Q: The target is a DUF5062 family protein from Photobacterium damselae, and the binder is an antibody Fv.

Target sequence: MNKMKNEAKLIKKALELGFSYAKQQGYGDLDKSVPANYRVEIIYRMLVECKQITPLAVDQEDSIHMKHKLAIWISRLLPPEHELLQ

Starting design: VH: QVQLVQSGAEVKKPGSSVKVSCKASGGNFETAVTSWVRQAPGQGLEYLGYIYPPRGEIRYNQKFKGRVTITADKSTSTAYMELSSLRSEDTAVYYCARYLEIRGYGPFGFYWGQGTMVTVSS VL: DVVMTQSPLSLPVTLGQPASISCRSSQSLVNKDGDQFLYWFQQRPGQSPRRLIYKVSNRDSGVPDRFSGSGSGTDFTLKISRVEAEDVGVYYCMQALQFPLTFGQGTKLEIK

Predicted starting complex, target first:
Amino acid sequence: MNKMKNEAKLIKKALELGFSYAKQQGYGDLDKSVPANYRVEIIYRMLVECKQITPLAVDQEDSIHMKHKLAIWISRLLPPEHELLQ
Amino acid sequence: QVQLVQSGAEVKKPGSSVKVSCKASGGNFETAVTSWVRQAPGQGLEYLGYIYPPRGEIRYNQKFKGRVTITADKSTSTAYMELSSLRSEDTAVYYCARYLEIRGYGPFGFYWGQGTMVTVSS
Amino acid sequence: DVVMTQSPLSLPVTLGQPASISCRSSQSLVNKDGDQFLYWFQQRPGQSPRRLIYKVSNRDSGVPDRFSGSGSGTDFTLKISRVEAEDVGVYYCMQALQFPLTFGQGTKLEIK
Repeated sequence: MNKMKNEAKLIKKALELGFSYAKQQGYGDLDKSVPANYRVEIIYRMLVECKQITPLAVDQEDSIHMKHKLAIWISRLLPPEHELLQ
Repeated sequence: QVQLVQSGAEVKKPGSSVKVSCKASGGNFETAVTSWVRQAPGQGLEYLGYIYPPRGEIRYNQKFKGRVTITADKSTSTAYMELSSLRSEDTAVYYCARYLEIRGYGPFGFYWGQGTMVTVSS
Repeated sequence: DVVMTQSPLSLPVTLGQPASISCRSSQSLVNKDGDQFLYWFQQRPGQSPRRLIYKVSNRDSGVPDRFSGSGSGTDFTLKISRVEAEDVGVYYCMQALQFPLTFGQGTKLEIK
């Protein structure tokens, strides 16, 4: 698995946009009710449910691969000139 | 949001079987738990079991051991529950329910189908 | 199986007044990480159940803030601060710590 440049910052951005998207989709204010250690998986599974990303293979459903999926997802939504993509 | 649409009401004779379907739309069927719960007229909720397709995981409440079969068809986004050797006390509304399972955290997002009335009478 | 016991089973309430529903489990609903697996559902007349509260005290999407959950271990409470006509229905607690998932008997809330 090839990590992205600025992947940690991309993941943080993905969680922010993911929580906003979850609210728009009717999941409520998840950022206020979900402990930090579950946020990546909750956003990952919500995005899969909403068909925004494809699911990982079952043997790859770990924190590292889920984070990478989120980083890829947000990178496709950001403008190409965004500082995190430079 | 995910919507769950169940098959129509059924009238069955004792000793026969019923198969209820639950079609999911607006979601990724393969990644969620589908559970089955029933409610006899004027009574509370009773859990039958679940299927979780990503791990091929199926579990049944032992109260219904040998009589309940839960399956799924990924290509049609449809889960099924079959109850065999029907008795009059199996008369109930049968619900499917769908949720995302987060290990350690528990069920997340919980949606119910409209229910399927199954009447067992001679 | 974990037995869930609700009280009262019938709860007539005057509009605008508070309501309180108790739920007791036959064993602790706390896992080894301190999380508690107690959930509340509402079933309006003629409708499917709807989840109100997850993990003791967290409201689901679209649930009014007049609903609150509390409790720990084996004793839990659902409160409605000011009952409205739309709150009529049956309320169920459920545990999700151990398979099979089990429900309380239900509490029927009615307007006096």

How does this design sit on the target?

A: Every structure and binding effect described here is computed, not measured. Binder residues carry H: for the heavy chain or L: for the light, and target residues have no prefix. Numbering runs sequentially along each chain.

CDR-H3 lies against a target helix, with H:Leu100, H:Ile102 and H:Tyr105 covering the stretch from Tyr38 to Glu49 and H:Arg98 forming a salt bridge to Glu49. CDR-H1 meets Val48, Glu49 and Pro55, while the light chain reaches Gly26 and Ser33. Each step is compared with the template, the best design so far.

Q: What happens with H:F108L/L:D35N?

A: In the starting design, H:Phe108 of CDR-H3 rests against Tyr27, Leu30 and Ile42, and L:Asp35 of CDR-L1 only grazes Tyr38. The pair ranks higher and becomes the template.

Leucine keeps Tyr27 and Leu30 but lets go of Ile42. L:Asn35 hydrogen-bonds to Tyr38, and so does nearby L:Asp33. A neutral amide may help this loop settle around the tyrosine, though the effects of the two mutations cannot be separated.

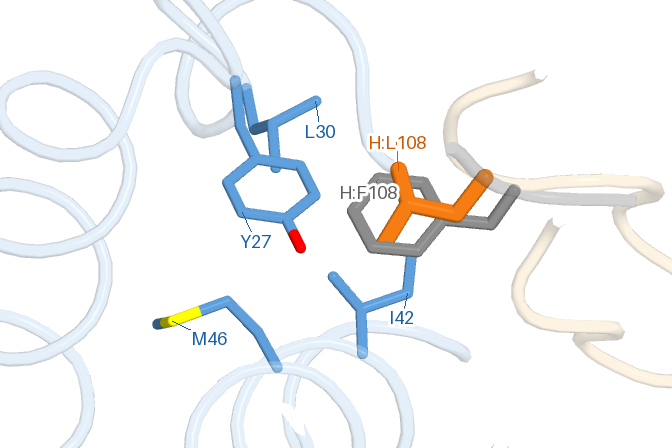
H:F108L is shown with the old side chain in gray, the new one in orange, and target Tyr27, Leu30, Ile42 and Met46 in blue. In every panel, a dashed line is a polar contact in that particular model; a bond that most other predictions lack is treated as absent in the text.

Q: How does H:R98K fare?

A: H:Arg98, at the base of CDR-H3, pairs with the negative charge of Glu49. Lysine ranks lower, so arginine stays.

The salt bridge survives, and contacts appear elsewhere, including a hydrogen bond from H:Tyr52 to Arg45. However, H:Asn28 loses a backbone hydrogen bond to Glu49, and H:Leu108 leaves Tyr27. Arginine's broad, flat guanidinium may hold Glu49 in a geometry that charge alone cannot supply.

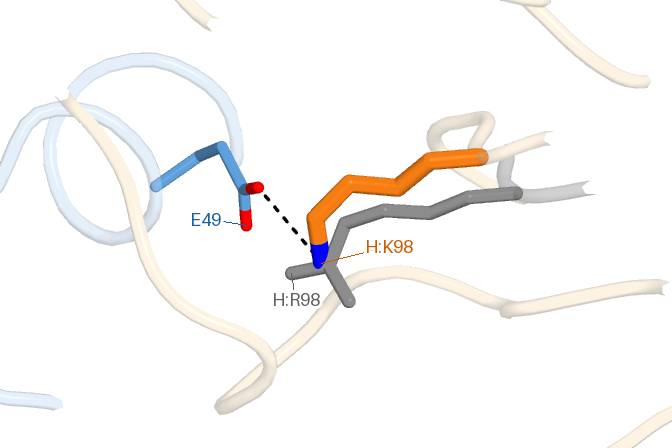
H:R98K is shown beside target Glu49.

Q: What about H:T31K/H:I102E?

A: H:Thr31 in CDR-H1 touches Val48, and H:Ile102 sits among Glu41, Ile42 and Arg45. This variant ranks far lower and is set aside.

No reliable bound arrangement is predicted, so there are no new contacts to read. Both mutations put charge where the template uses uncharged packing, and the glutamate might also be repelled by Glu41. Either could be responsible.

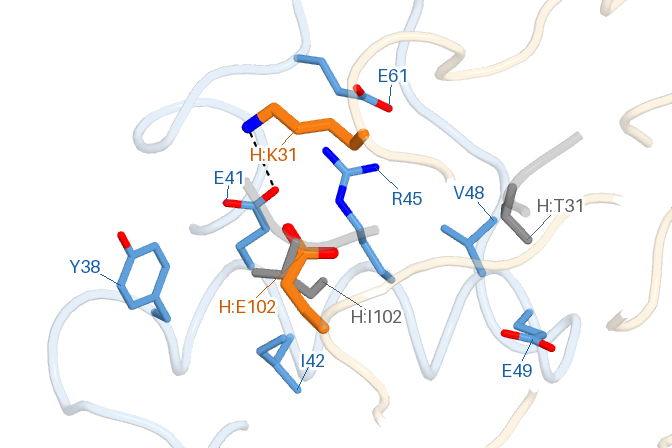
H:T31K/H:I102E is shown with target residues including Glu41, Ile42, Arg45 and Val48.

Q: Where does H:Y105L/L:Y54H land?

A: The H:Tyr105 ring spans Val34, Pro35, Tyr38 and Ile42, while the framework residue L:Tyr54 hydrogen-bonds to Ser33. The step ranks far lower, leaving the template as it is.

The antibody's placement becomes uncertain. Leucine may cover this patch less well than a broad ring, and the shorter histidine may fail to reach Ser33.

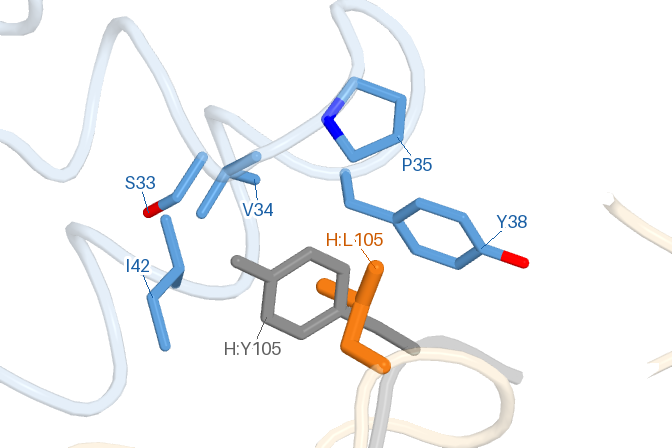
H:Y105L appears with target Ser33, Val34, Pro35, Tyr38 and Ile42.

Q: And the same leucine in H:Y105L/L:N35T?

A: This replaces the same ring, along with L:Asn35 and its hydrogen bond to Tyr38. It too ranks far lower, and neither mutation is kept.

Again the complex cannot be modelled with confidence. The shared leucine is a natural suspect, but it is never tried alone, and threonine could be too short to keep the bond to Tyr38.

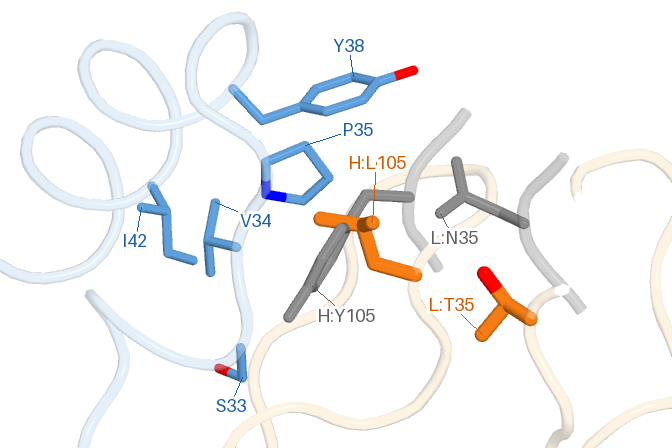
H:Y105L/L:N35T is drawn near target Val34, Pro35, Tyr38 and Ile42.

Q: What does H:G104A do?

A: H:Gly104 in CDR-H3 hydrogen-bonds to Tyr38 through its backbone. With just a methyl group added, the design ranks far lower, so glycine remains.

Alanine loses that bond and only brushes Tyr38. Neighboring H:Tyr105 comes away from Val34 and Pro35, and H:Asn28 loses a backbone bond to Glu49, although contacts form elsewhere with Ile42, Met46 and Lys51. The loop probably needs a backbone shape or a close approach that glycine allows most easily.

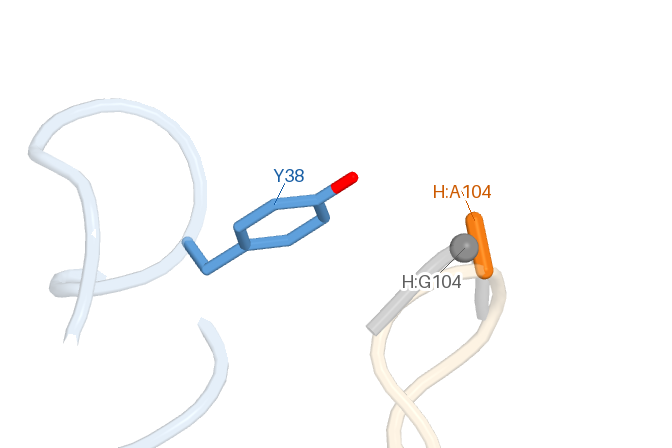
H:G104A is shown next to target Tyr38.

Q: How does L:F37L compare?

A: L:Phe37 in CDR-L1 has no consistent contact with the target. The ranking is essentially unchanged, and the template keeps phenylalanine. Leucine makes no lasting contact either, which probably explains the indifference.

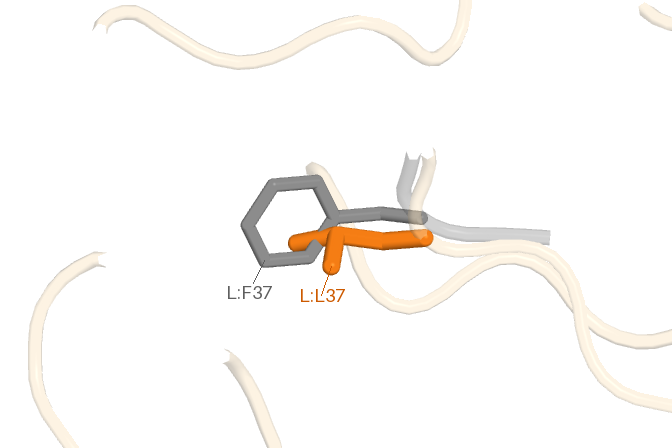
L:F37L is shown with no target residue near enough to draw.

Q: What comes of L:N58D?

A: L:Asn58 in CDR-L2 lies just within reach of Ser33. The variant ranks about level with the template and is not carried forward.

Aspartate hydrogen-bonds to Ser33, and L:Ser61 gains a bond to the Gly28 backbone. Such bonds may do little more than replace those the same groups would make with water.

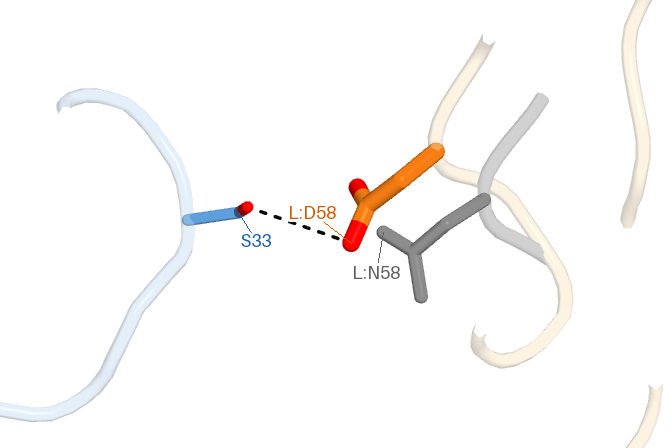
L:N58D appears beside target Ser33.

Q: What happens with H:G104A/L:S61R?

A: The glycine supplies its backbone bond to Tyr38, and L:Ser61 in CDR-L2 rests on Gly26. Together the mutations rank far lower and are dropped.

The prediction gives no dependable structure for the complex. Alanine alone already causes a large fall, so this step says little about the arginine.

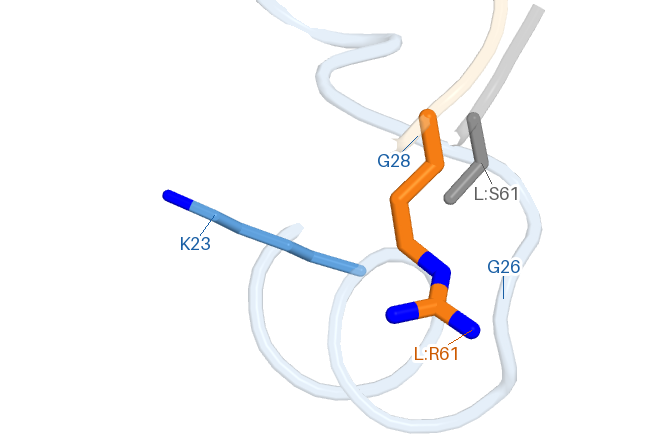
L:S61R is drawn with target Lys23, Gly26 and Gly28.

Q: And H:I102H/H:G104H?

A: The isoleucine fits against Glu41, Ile42 and Arg45, close to the glycine's bond with Tyr38. The double histidine ranks far lower, and the template stands.

Its contacts are too uncertain to describe. Polar rings may crowd this part of the loop, and the alanine result suggests that losing glycine could be enough.

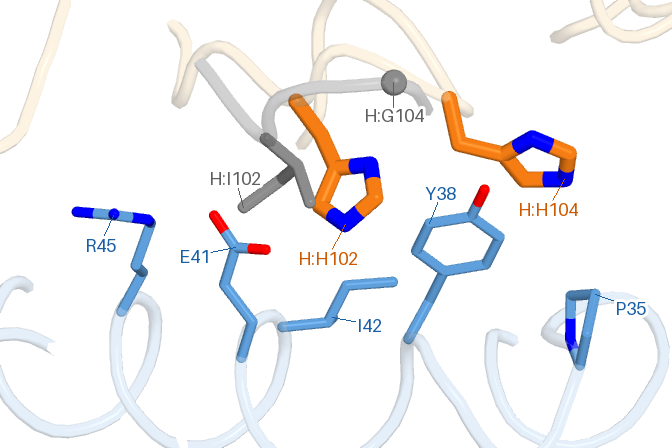
H:I102H/H:G104H is shown with target Pro35, Tyr38, Glu41, Ile42 and Arg45.

Q: How does H:Y105W fare?

A: The tyrosine lies across Val34, Pro35, Tyr38 and Ile42, where a target loop meets the helix. Tryptophan ranks higher and joins the template.

It keeps Val34, Tyr38 and Ile42, though not Pro35 in this model, and L:Tyr54 now also presses against Ser33. The larger ring may cover this mostly nonpolar patch more fully. A preference for a broad aromatic face would also fit both leucine variants.

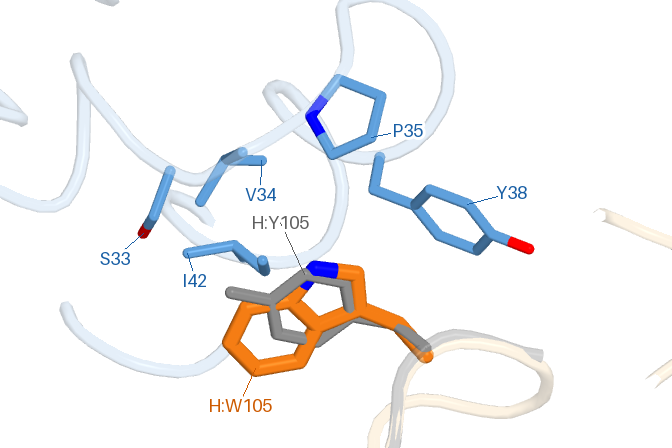
H:Y105W appears with target Ser33, Val34, Pro35, Tyr38 and Ile42.

Q: What about H:G27Y/L:N35Q?

A: H:Gly27 in CDR-H1 skims Glu49 and Lys51, and L:Asn35 hydrogen-bonds to Tyr38. This combination ranks far lower and is not adopted.

The new tyrosine leans on Glu49, while H:Asn28 loses its packing and a backbone bond there. Glutamine touches Tyr38 without the hydrogen bond, and L:Arg51 gains a bond to the Gly26 backbone. Disturbed bonding at Glu49, Tyr38 or both may account for the drop.

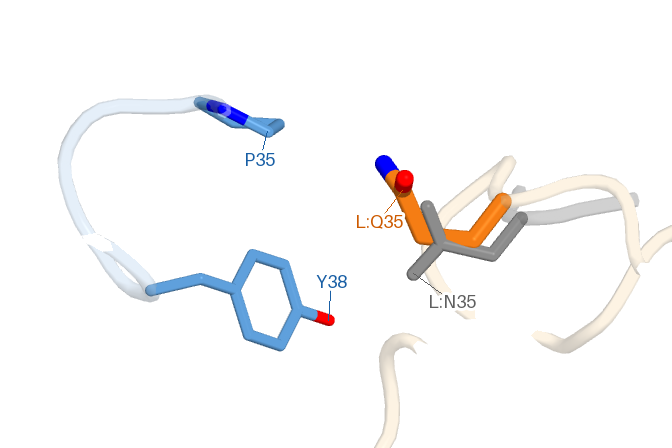
L:N35Q is shown near target Pro35 and Tyr38.

Q: Where does H:I102W land?

A: H:Ile102 nestles against the helix at Glu41, Ile42 and Arg45. Tryptophan here ranks far lower, so isoleucine is retained.

No trustworthy placement emerges. This lone mutation suggests that the site suits a compact nonpolar side chain, a reading consistent with the glutamate and histidine variants.

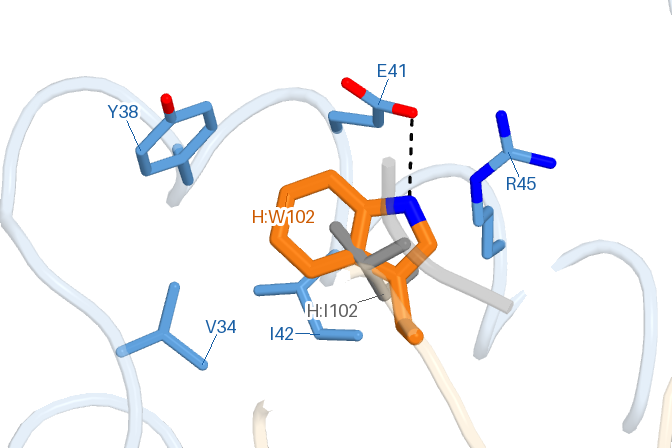
H:I102W is drawn among target Val34, Tyr38, Glu41, Ile42 and Arg45.

Q: What does H:T31M do?

A: The threonine contacts Val48. Methionine ranks about the same, so the template does not change.

The longer side chain reaches Pro55 as well as Val48. That extra contact may be offset by the cost of holding a flexible side chain still.

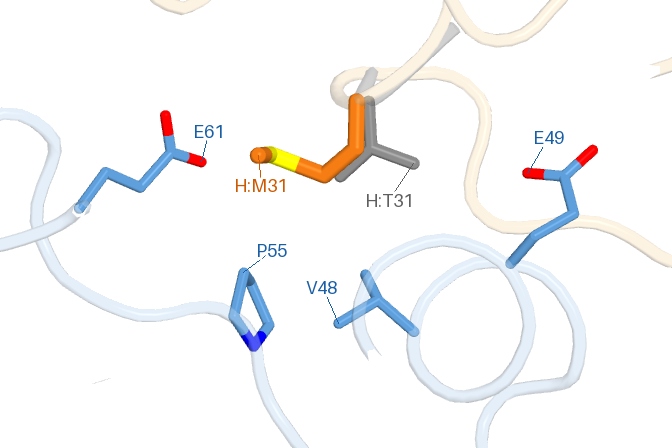
H:T31M appears with target Val48, Glu49, Pro55 and Glu61.

Q: How does H:N28A/H:P54Y compare?

A: H:Asn28 in CDR-H1 lies against Val48 and Glu49, bonding to the latter through its backbone. H:Pro54 in CDR-H2 hardly reaches Val58. The pair ranks higher, and both mutations enter the template.

Alanine keeps Val48 and the backbone bonds, which need no asparagine side chain. H:Tyr54 packs against Val58 and Glu61, and hydrogen-bonds to Glu61 and the backbone of Leu56, Ala57 and Val58. H:Trp105 also picks up Pro35. The tyrosine's reach into this target loop is a plausible explanation, but neither mutation is tried alone.

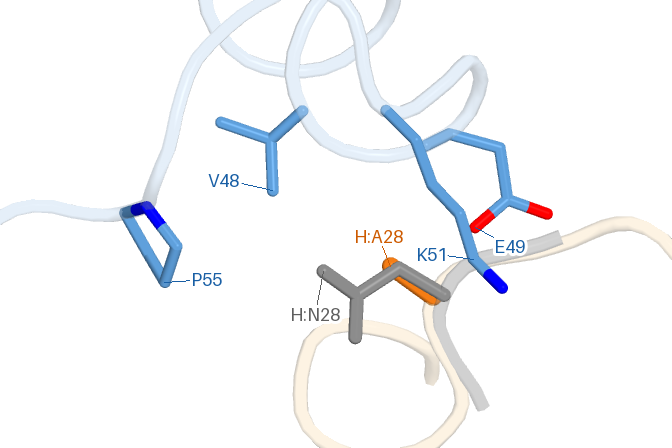
H:N28A is shown with target Val48, Glu49, Lys51 and Pro55.

Q: What comes of H:L100W/H:L108V?

A: In CDR-H3, H:Leu100 rests on Arg45 and Glu49, and H:Leu108 on Tyr27 and Leu30. The result ranks far lower, and both leucines stay.

The antibody shifts on the target. Tryptophan contacts Tyr27, Ile42, Arg45 and Met46, while valine touches only Ile42. CDR-H1 forms new hydrogen bonds to Arg45 and Glu49, but H:Ala28 loses Val48 and a backbone bond to Glu49, and H:Thr31 loses Pro55. Redistributing bulk in CDR-H3 may push the neighboring loop out of register.

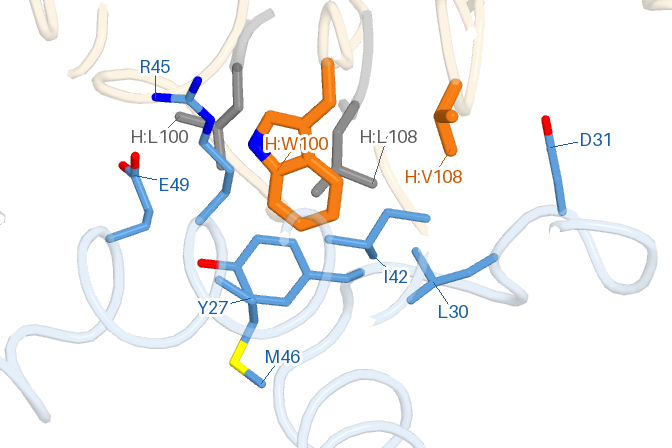
H:L100W/H:L108V is drawn with target residues including Tyr27, Leu30, Ile42, Arg45, Met46 and Glu49.

Q: Which design ranks highest overall?

A: The one carrying H:N28A/H:P54Y/H:Y105W/H:F108L/L:D35N. It ranks far higher than the start, and its interface is predicted with confidence.

Its sequence: VH: QVQLVQSGAEVKKPGSSVKVSCKASGGAFETAVTSWVRQAPGQGLEYLGYIYPYRGEIRYNQKFKGRVTITADKSTSTAYMELSSLRSEDTAVYYCARYLEIRGWGPLGFYWGQGTMVTVSS VL: DVVMTQSPLSLPVTLGQPASISCRSSQSLVNKDGNQFLYWFQQRPGQSPRRLIYKVSNRDSGVPDRFSGSGSGTDFTLKISRVEAEDVGVYYCMQALQFPLTFGQGTKLEIK

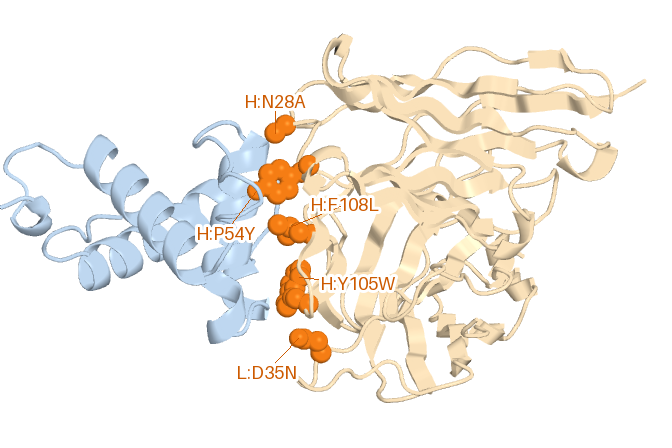
The whole complex is shown with the target in pale blue, the binder in pale orange, and side chains that differ from the start as orange spheres.

Q: What does this target want from a binder?

A: The predictions favor a closely fitted CDR-H3 along the helix: arginine at H:98 for Glu49, compact nonpolar isoleucine at H:102, glycine at H:104 for the backbone bond to Tyr38, and a broad aromatic at H:105, preferably tryptophan. Leucines at H:100 and H:108 complete the packing.

Around that core, they favor a CDR-H1 backbone bonded to Glu49, with alanine sufficient at H:28, a tyrosine at H:54 reaching the loop from Leu56 to Glu61, and an asparagine at L:35 bonding to Tyr38. These preferences, like those for the leucines, rest on paired mutations.

They argue against adding a side chain at H:104, putting bulk or probably charge at H:102, shrinking the ring at H:105, or treating lysine as a substitute for H:Arg98. Extra contacts alone do not ensure better predicted binding, especially when they come at the expense of the hydrogen bonds to Tyr38 and Glu49.